The target is a peptidoglycan-binding domain-containing protein from Streptomyces, possibly a single domain of it.

Target sequence: MSRGDQGPEVVELQQRLKEKWMYWGDLDGDYDRQVEDAVRQYQWENRIRTDRVGVYGPDTRRKLESETREP

Starting antibody Fv, numbered sequentially along each chain: VH: EVQLQESGPGLVKPGGSLSLSCAASGFTFSSYDMSWVRQTPERGLEWVAYISKKGSSTYAPSTVKGRFTVSRDNAKNTLYLQMNSLTSEDTAVYYCAAMDDDYPGAFAYWGQGTLVTVSS VL: DIQMTQSPASLSASVGDRVTITCRASENINYYLAWYQQKPGKSPKLLVYNIDSLLEGVPSRFSGSGSGTDFSLTISSLQPEDFATYYCQHAHYRPITFGSGTKLEIK

Here is the predicted structure of the unmutated complex.
């Protein structure tokens, strides 16, 4: 998932990033700049270099899902 | 021109409550996350409340959690802060501040501040 | 909570001087570091975001730098309007916290 995506999977991402205190916005299902910045911060914190910066790819998803509760 | 105008100054006794408001103009209010920041000479600047653009996500730090409640009315371009169980440590100038996504995590626009005094 | 330690607490300088104000975070912060200017009786004004990005309209004599825990605001040639108190601020983790401020005075 990346900038411009919409839907229930983006809501789940927002909820998981909120649990990590990296996303502060509405749970509205919009992968906007605020979500992109939160994903970028998560990747930097966890040294995830295999996914594109700011893109919620397979490695970023695996790590974030391992640390957070399913909404 | 971006303008943020806090409600006028407030005087309240310890244990009391006070509601602040902040009227916004000159920008699309619903497009901005909003915060309340307070300031004293002794403690400096302190972030005390946050609310997301649509109001579905809020935050208050532990110093005021459970006592301060932030809300917004996007139809009225107004930010609110409900302050309960006030003590003399809550005496400060209170600013409303707008957070612009172009400047992540920063406070792009500030009101002029309103003094809240908690005194017997 | 991340503590932001500013130094010096106050600084006297002359117009034309190069001044540097420092800010140290109690733990590594990424890129969410901002600087504000506040004049007496006024609200803070955002100068720098993301460590080294200047807001539009901020004079080019201001620059931010740093990484990890150590950050600086530099004014390359001090002007009369630059005498104010300067604050750093992080947004790496909640709560957002500010430094204690550096008061810059004219001599």
């Amino acid at each position: 998932m990346s900038r411009g995506d919409q839907g229930p999977e983006v809501v789940e991402l927002q909820q998981r990033l909120k649990e990590k205190w990296m996303y502060w916005g509405d749970l509205d299902g919009d992968y906007d700049r605020q979500v992109e910045d939160a994903v970028r911060q998560y990747q930097w914190e966890n040294r995830i270099r295999t996914d594109r910066v700011g893109v919620y790819g397979p490695d970023t998803r695996r790590k974030l899902e391992s640390e957070t509760r399913e909404p | 021109e971006v303008q943020l105008q806090e409600s006028g100054p407030g005087l309240v006794k310890p244990g009391g409550s006070l509601s602040l408001s902040c009227a916004a103009s000159g920008f699309t209010f619903s497009s901005y996350d909003m915060s309340w920041v307070r300031q004293t000479p002794e403690r400096g600047l302190e972030w005390v409340a946050y609310i997301s653009k649509k109001g579905s996500s809020t935050y208050a730090p532990s110093t005021v959690k459970g006592r301060f409640t932030v809300s917004r009315d996007n139809a009225k371009n107004t930010l609110y802060l409900q302050m309960n169980s006030l003590t003399s440590e809550d005496t400060a100038v209170y600013y409303c501040a707008a957070m612009d996504d172009d400047y992540p995590g920063a406070f792009a626009y500030w009101g002029q501040g309103t003094l809240v005094t908690v005194s017997s | 909570d991340i503590q932001m330690t500013q130094s010096p607490a106050s600084l006297s300088a002359s117009v034309g001087d190069r001044v540097t104000i420092t800010c140290r975070a109690s733990e590594n912060i990424n890129y969410y570091l901002a600087w504000y200017q506040q004049k007496p009786g006024k609200s803070p004004k955002l100068l720098v975001y993301n460590i080294d990005s200047l807001l539009e309209g901020v004079p080019s004599r201001f620059s931010g730098s740093g990484s990890g825990t150590d950050f600086s605001l530099t004014i390359s040639s001090l002007q009369p309007e630059d005498f104010a108190t300067y604050y750093c601020q992080h947004a790496h983790y909640r709560p957002i916290t500010f430094g204690s401020g550096t008061k810059l005075e004219i001599k």

All structures and effects described here are computed predictions, not measurements.

The first variant, heavy-chain D102E, has no appreciable predicted effect on binding. Aspartate at this CDR-H3 position forms a salt bridge with target R33, and glutamate keeps it. The pairing appears to tolerate an extra methylene without profiting from it, and the starting sequence remains the working design.

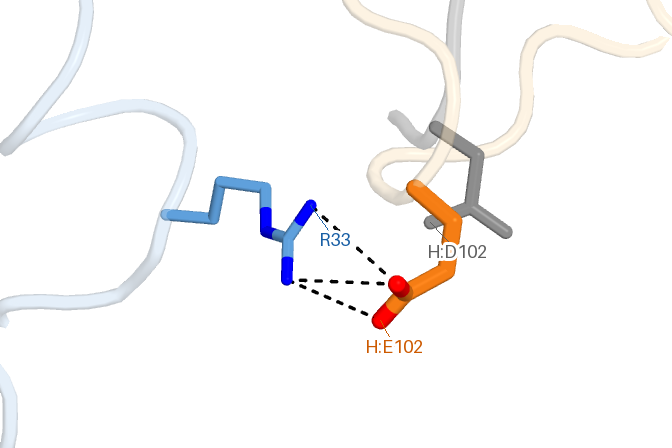
Heavy-chain D102E beside target R33, with the old side chain in gray, the new one in orange and the target in blue. These views use one predicted model apiece and draw its polar contacts as dashes; the description keeps to bonds found in a majority of the models.

With heavy-chain D101Q and D102E together, predicted binding comes out about equal to that of the working design. Glutamine removes a negative charge close to target D32 and only grazes target R33. E102 now forms its salt bridge with target R3, while lying against target R33 and hydrogen-bonding to it through the backbone. Relieving the repulsion brings no net gain in this pairing, and neither change is kept.

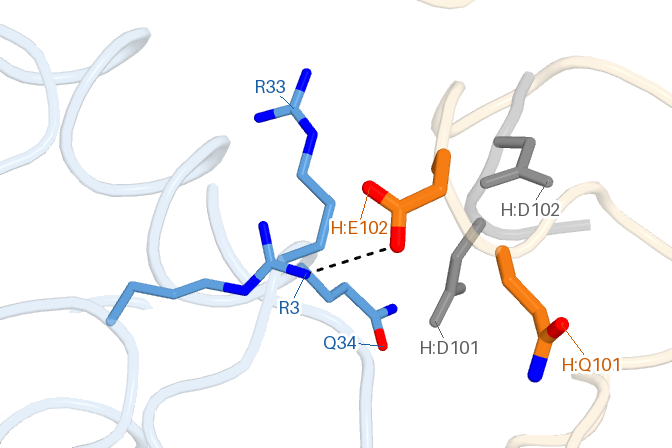
Heavy-chain D101Q and D102E with target R3, R33 and Q34.

Swap in heavy-chain S57Q and the antibody is predicted to bind more strongly. Serine at this CDR-H2 position hydrogen-bonds to target K18. Glutamine preserves that bond and also rests against target G25 and L27, so its greater reach probably lets it cover more of the loop. Nearby, a hydrogen bond to the backbone of target W24 passes from heavy-chain Y50 to Y59. Q57 enters the working design.

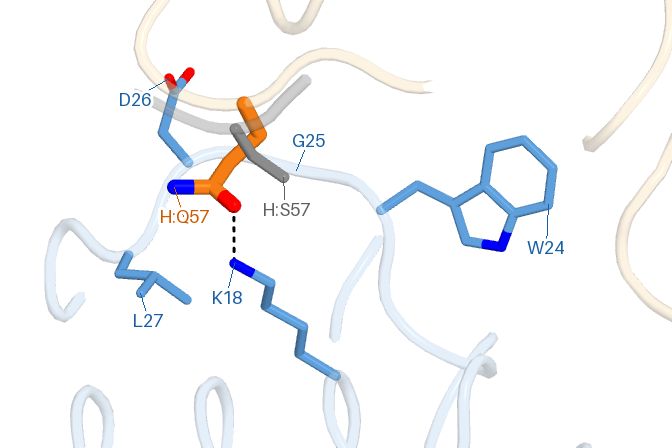
Heavy-chain S57Q with target K18, W24, G25, D26 and L27.

Light-chain Y32I combined with Y93R has a strongly favorable predicted effect. In CDR-L1, isoleucine gives up the tyrosine's hydrogen bond to the backbone of target D37 but stays against target Q41. In CDR-L3, arginine only brushes target W21, on which the tyrosine rested. Both sites thus lose contact, while light-chain N30 gains hydrogen bonds to target Q41 and E45. Removing the rings may let the light chain settle better on this helix, although the contributions cannot be separated. Both changes are carried forward.

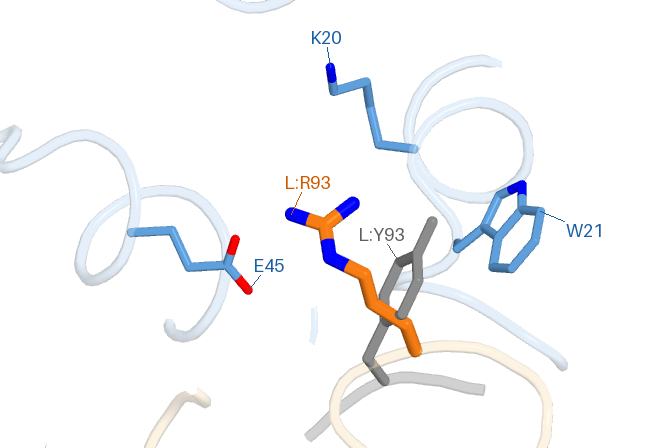
Light-chain Y93R with target K20, W21 and E45.

With the reversion heavy-chain Q57S, modelled binding comes out weaker than for the working design. Serine hydrogen-bonds to the backbone of target W24, but glutamine's bond to target K18 and its contact with target G25 disappear. The comparison favors glutamine in both light-chain backgrounds, which supports the inference that reach matters here. Q57 stays.

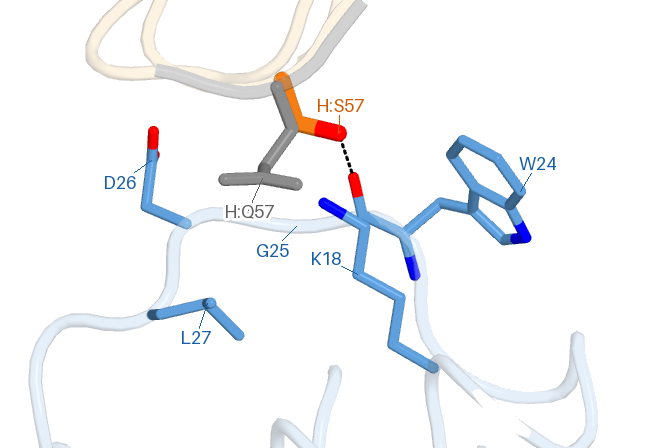
Heavy-chain Q57S with target K18, W24, G25, D26 and L27.

Introduce heavy-chain D102E with light-chain H92D, and the antibody ends up a much weaker predicted binder. E102 retains only a marginal contact with target R33 in place of the salt bridge. In CDR-L3, histidine's hydrogen bond to target E45 gives way to an aspartate that bonds to target Q41 but places a negative charge near that glutamate. Light-chain N30 also loses its bond to target E45. Since D102E alone was neutral in the starting design, repulsion at position 92 is the likelier cause. Both changes are discarded.

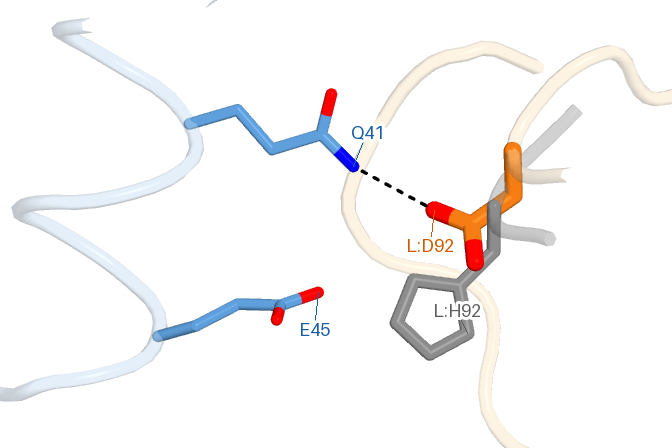
Light-chain H92D with target Q41 and E45.

Heavy-chain K54R is predicted to be strongly unfavorable. Like lysine, arginine at this CDR-H2 position lies against target D26, hydrogen-bonds to it through the backbone and forms a salt bridge with target D28, against which it now packs as well. Heavy-chain Y59 loses its bond to the backbone of target W24, but the contacts do not readily explain so large a decline. Conserving the charge is evidently insufficient, and lysine is retained.

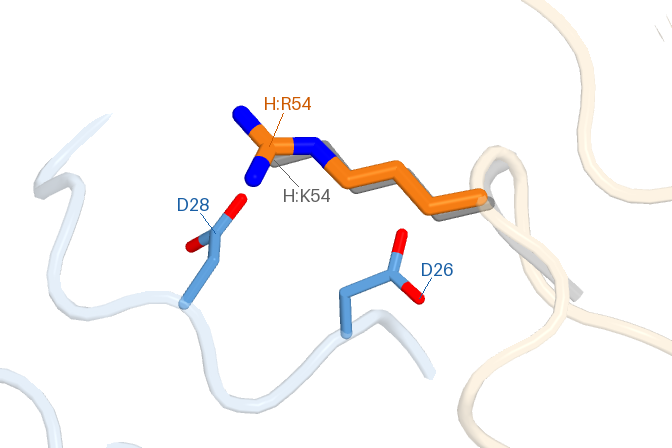
Heavy-chain K54R with target D26 and D28.

With heavy-chain Q57S and light-chain R94E, binding is expected to be weaker than for the working design. Serine again loses the bond to target K18, this time bonding to the backbone of target G25. Glutamate in CDR-L3 keeps arginine's contact with target W21 but not with target W24. Q57S alone produced a similar decline, so the charge reversal need not be responsible. Neither change is adopted.

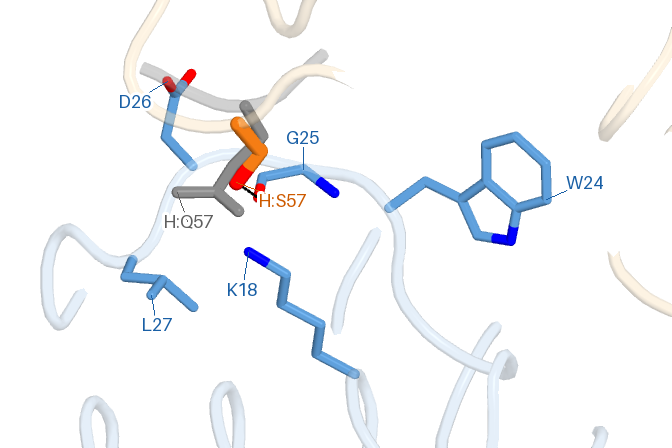
Heavy-chain Q57S with target K18, W24, G25, D26 and L27.

Substitute heavy-chain Y59I and light-chain I32V, and predicted binding falls sharply. The CDR-H2 tyrosine both packs against target W24 and hydrogen-bonds to its backbone, whereas isoleucine makes no consistent contact with the target. Valine still touches target Q41, as the isoleucine it replaces did. Losing an aromatic partner for the tryptophan is the more plausible explanation, though neither change is tested alone. The working design is unchanged.

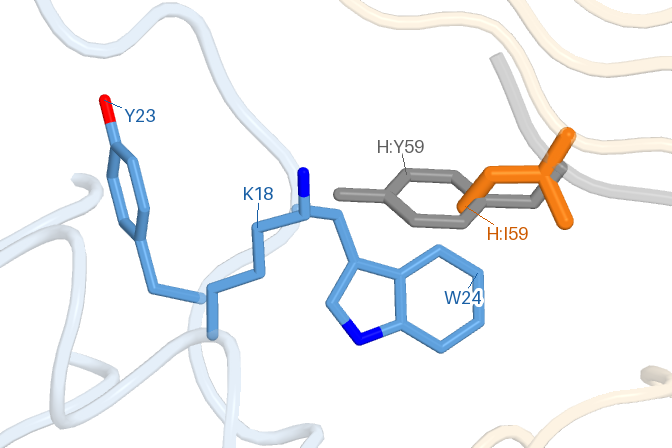
Heavy-chain Y59I with target K18, Y23 and W24.

Heavy-chain S56I together with light-chain I96Y has a strongly unfavorable predicted effect. In the working design, the CDR-H2 serine hydrogen-bonds to target D26 through both backbone and side chain, and the CDR-L3 isoleucine sits against target W24. The variant cannot be placed reliably on the target, so its contacts are unknown. Isoleucine lacks serine's hydroxyl, and tyrosine could crowd the tryptophan; either might be responsible, and both are set aside.

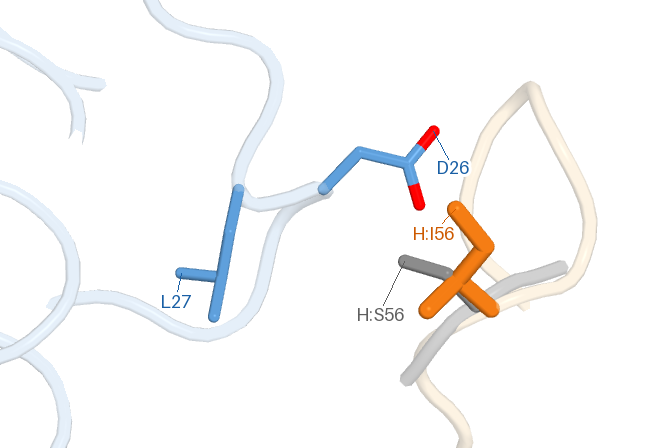
Heavy-chain S56I with target D26 and L27.

With light-chain H92Y and P95N, computed binding comes out stronger than for the working design. Tyrosine maintains histidine's hydrogen bond to target E45 and adds packing against it. Neither proline nor asparagine at position 95 contacts the target consistently, although replacing proline could alter the shape of CDR-L3. Elsewhere, heavy-chain W47 comes to rest on target W24, and heavy-chain Y59 gains contact with target W21 while losing its bond to the target W24 backbone. The gain belongs to the pair, and both changes join the working design.

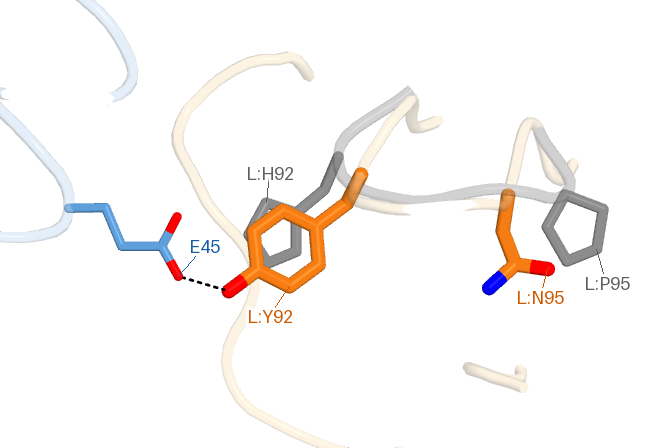
Light-chain H92Y and P95N with target E45.

Swap in heavy-chain S52H and P104R, and the antibody is expected to bind far more weakly. S52 in CDR-H2 fits against target G25 and D26 and hydrogen-bonds to the latter, while P104 in CDR-H3 rests on target D37. No dependable bound arrangement emerges for the variant. Both replacements are bulkier and may not fit, and losing proline could also loosen its loop. Neither is kept.

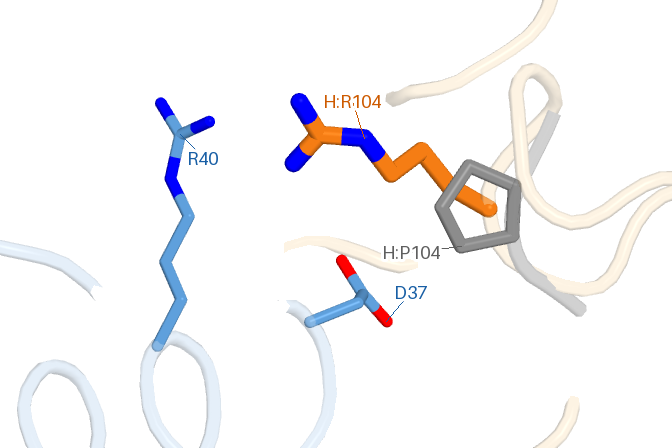
Heavy-chain P104R with target D37 and R40, the variant superposed on the earlier design's pose.

Light-chain Y92F with R94E has essentially no predicted effect. Phenylalanine lacks the hydroxyl, loses the hydrogen bond to target E45 and makes only slight contact with it. Glutamate lies against target W21, as arginine does. Unless the two effects cancel, neither that hydrogen bond nor the positive charge at position 94 appears essential. The working design keeps Y92 and R94.

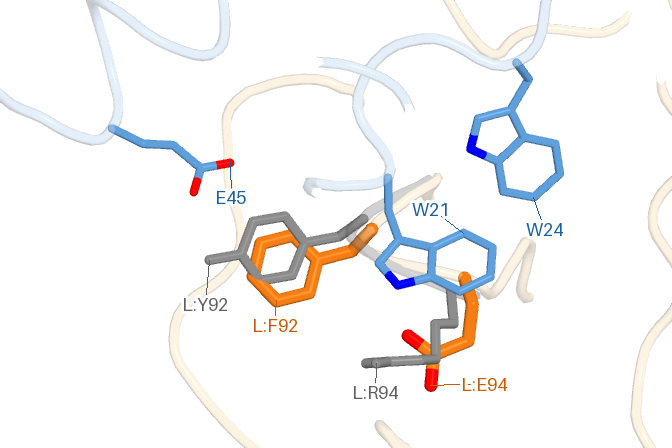
Light-chain Y92F and R94E with target W21, W24 and E45.

With light-chain Y31L and R94V, predicted binding comes out much weaker than for the working design. The CDR-L1 tyrosine spans target Q41 and W44, whereas leucine holds no lasting contact, and light-chain I32 and heavy-chain P104 also lose their contacts with that helix. Valine still meets target W21. This points toward the lost ring at position 31, although a cost from the short, branched valine cannot be excluded. Both changes are dropped.

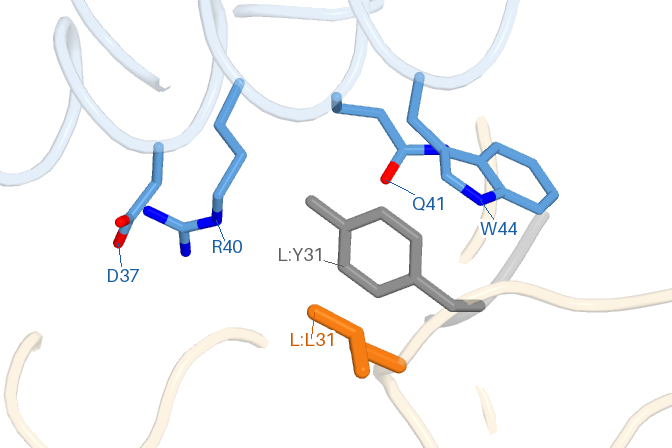
Light-chain Y31L with target D37, R40, Q41 and W44.

Replace the serine through heavy-chain S56N, and the antibody ends up a far weaker binder in the prediction. Serine's hydrogen bonds to target D26 cannot be compared with new contacts, because the variant's placement is too uncertain. Asparagine is polar yet does not substitute, which suggests, consistently with the earlier variant containing isoleucine, that this position needs a small hydroxyl side chain. S56 is retained.

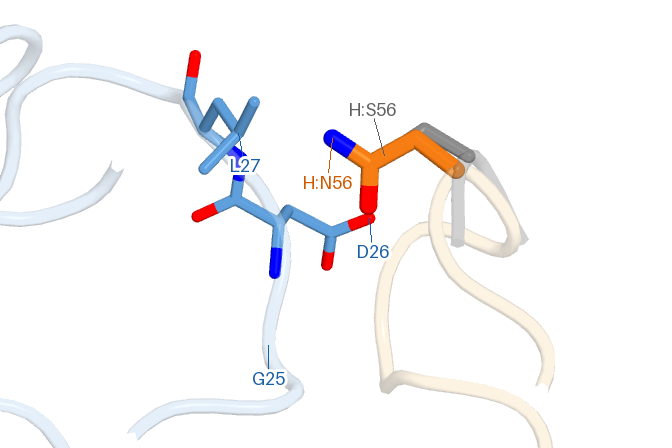
Heavy-chain S56N with target G25, D26 and L27, the variant superposed on the earlier design's pose.

The best design overall carries heavy-chain S57Q and light-chain Y32I, H92Y, Y93R and P95N. It is predicted to bind far more strongly than the starting antibody, with a confidently modelled interface in which light-chain R93 forms a salt bridge with target E45.

Final sequence: VH: EVQLQESGPGLVKPGGSLSLSCAASGFTFSSYDMSWVRQTPERGLEWVAYISKKGSQTYAPSTVKGRFTVSRDNAKNTLYLQMNSLTSEDTAVYYCAAMDDDYPGAFAYWGQGTLVTVSS VL: DIQMTQSPASLSASVGDRVTITCRASENINYILAWYQQKPGKSPKLLVYNIDSLLEGVPSRFSGSGSGTDFSLTISSLQPEDFATYYCQHAYRRNITFGSGTKLEIK

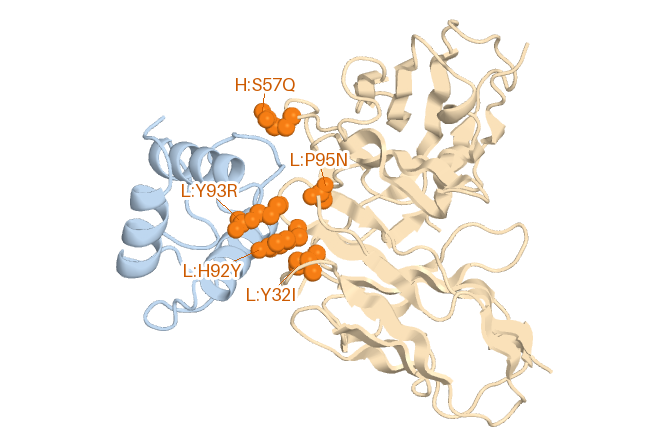
The final complex, with the target in pale blue, the antibody in pale orange and side chains that differ from the start as orange spheres.

Taken together, the predictions favor a binder that grips the target's W21 to D28 loop and the helix running from target R33 to E45. On the loop, they favor small hydroxyl side chains at heavy-chain 52 and 56 for target D26, lysine at heavy-chain 54 for target D28, and glutamine at heavy-chain 57 to reach target K18 and G25. Target W21 and W24 are covered by largely aromatic and hydrophobic side chains, notably heavy-chain Y59 and light-chain I96. On the helix, the favored arrangement has an acid at heavy-chain 102 for target R33, tyrosine at light-chain 31 over target Q41 and W44, isoleucine at light-chain 32, and an uncharged aromatic ring at light-chain 92 with arginine at 93 beside target E45.

The clearest changes to avoid, each predicted to weaken binding on its own, are arginine at heavy-chain 54, asparagine at heavy-chain 56 and serine at heavy-chain 57. On the less certain evidence of paired changes, the predictions also disfavor an acid facing target E45, added bulk at heavy-chain 52 or 104 or light-chain 96, and aliphatic replacements for the tyrosines at heavy-chain 59 and light-chain 31.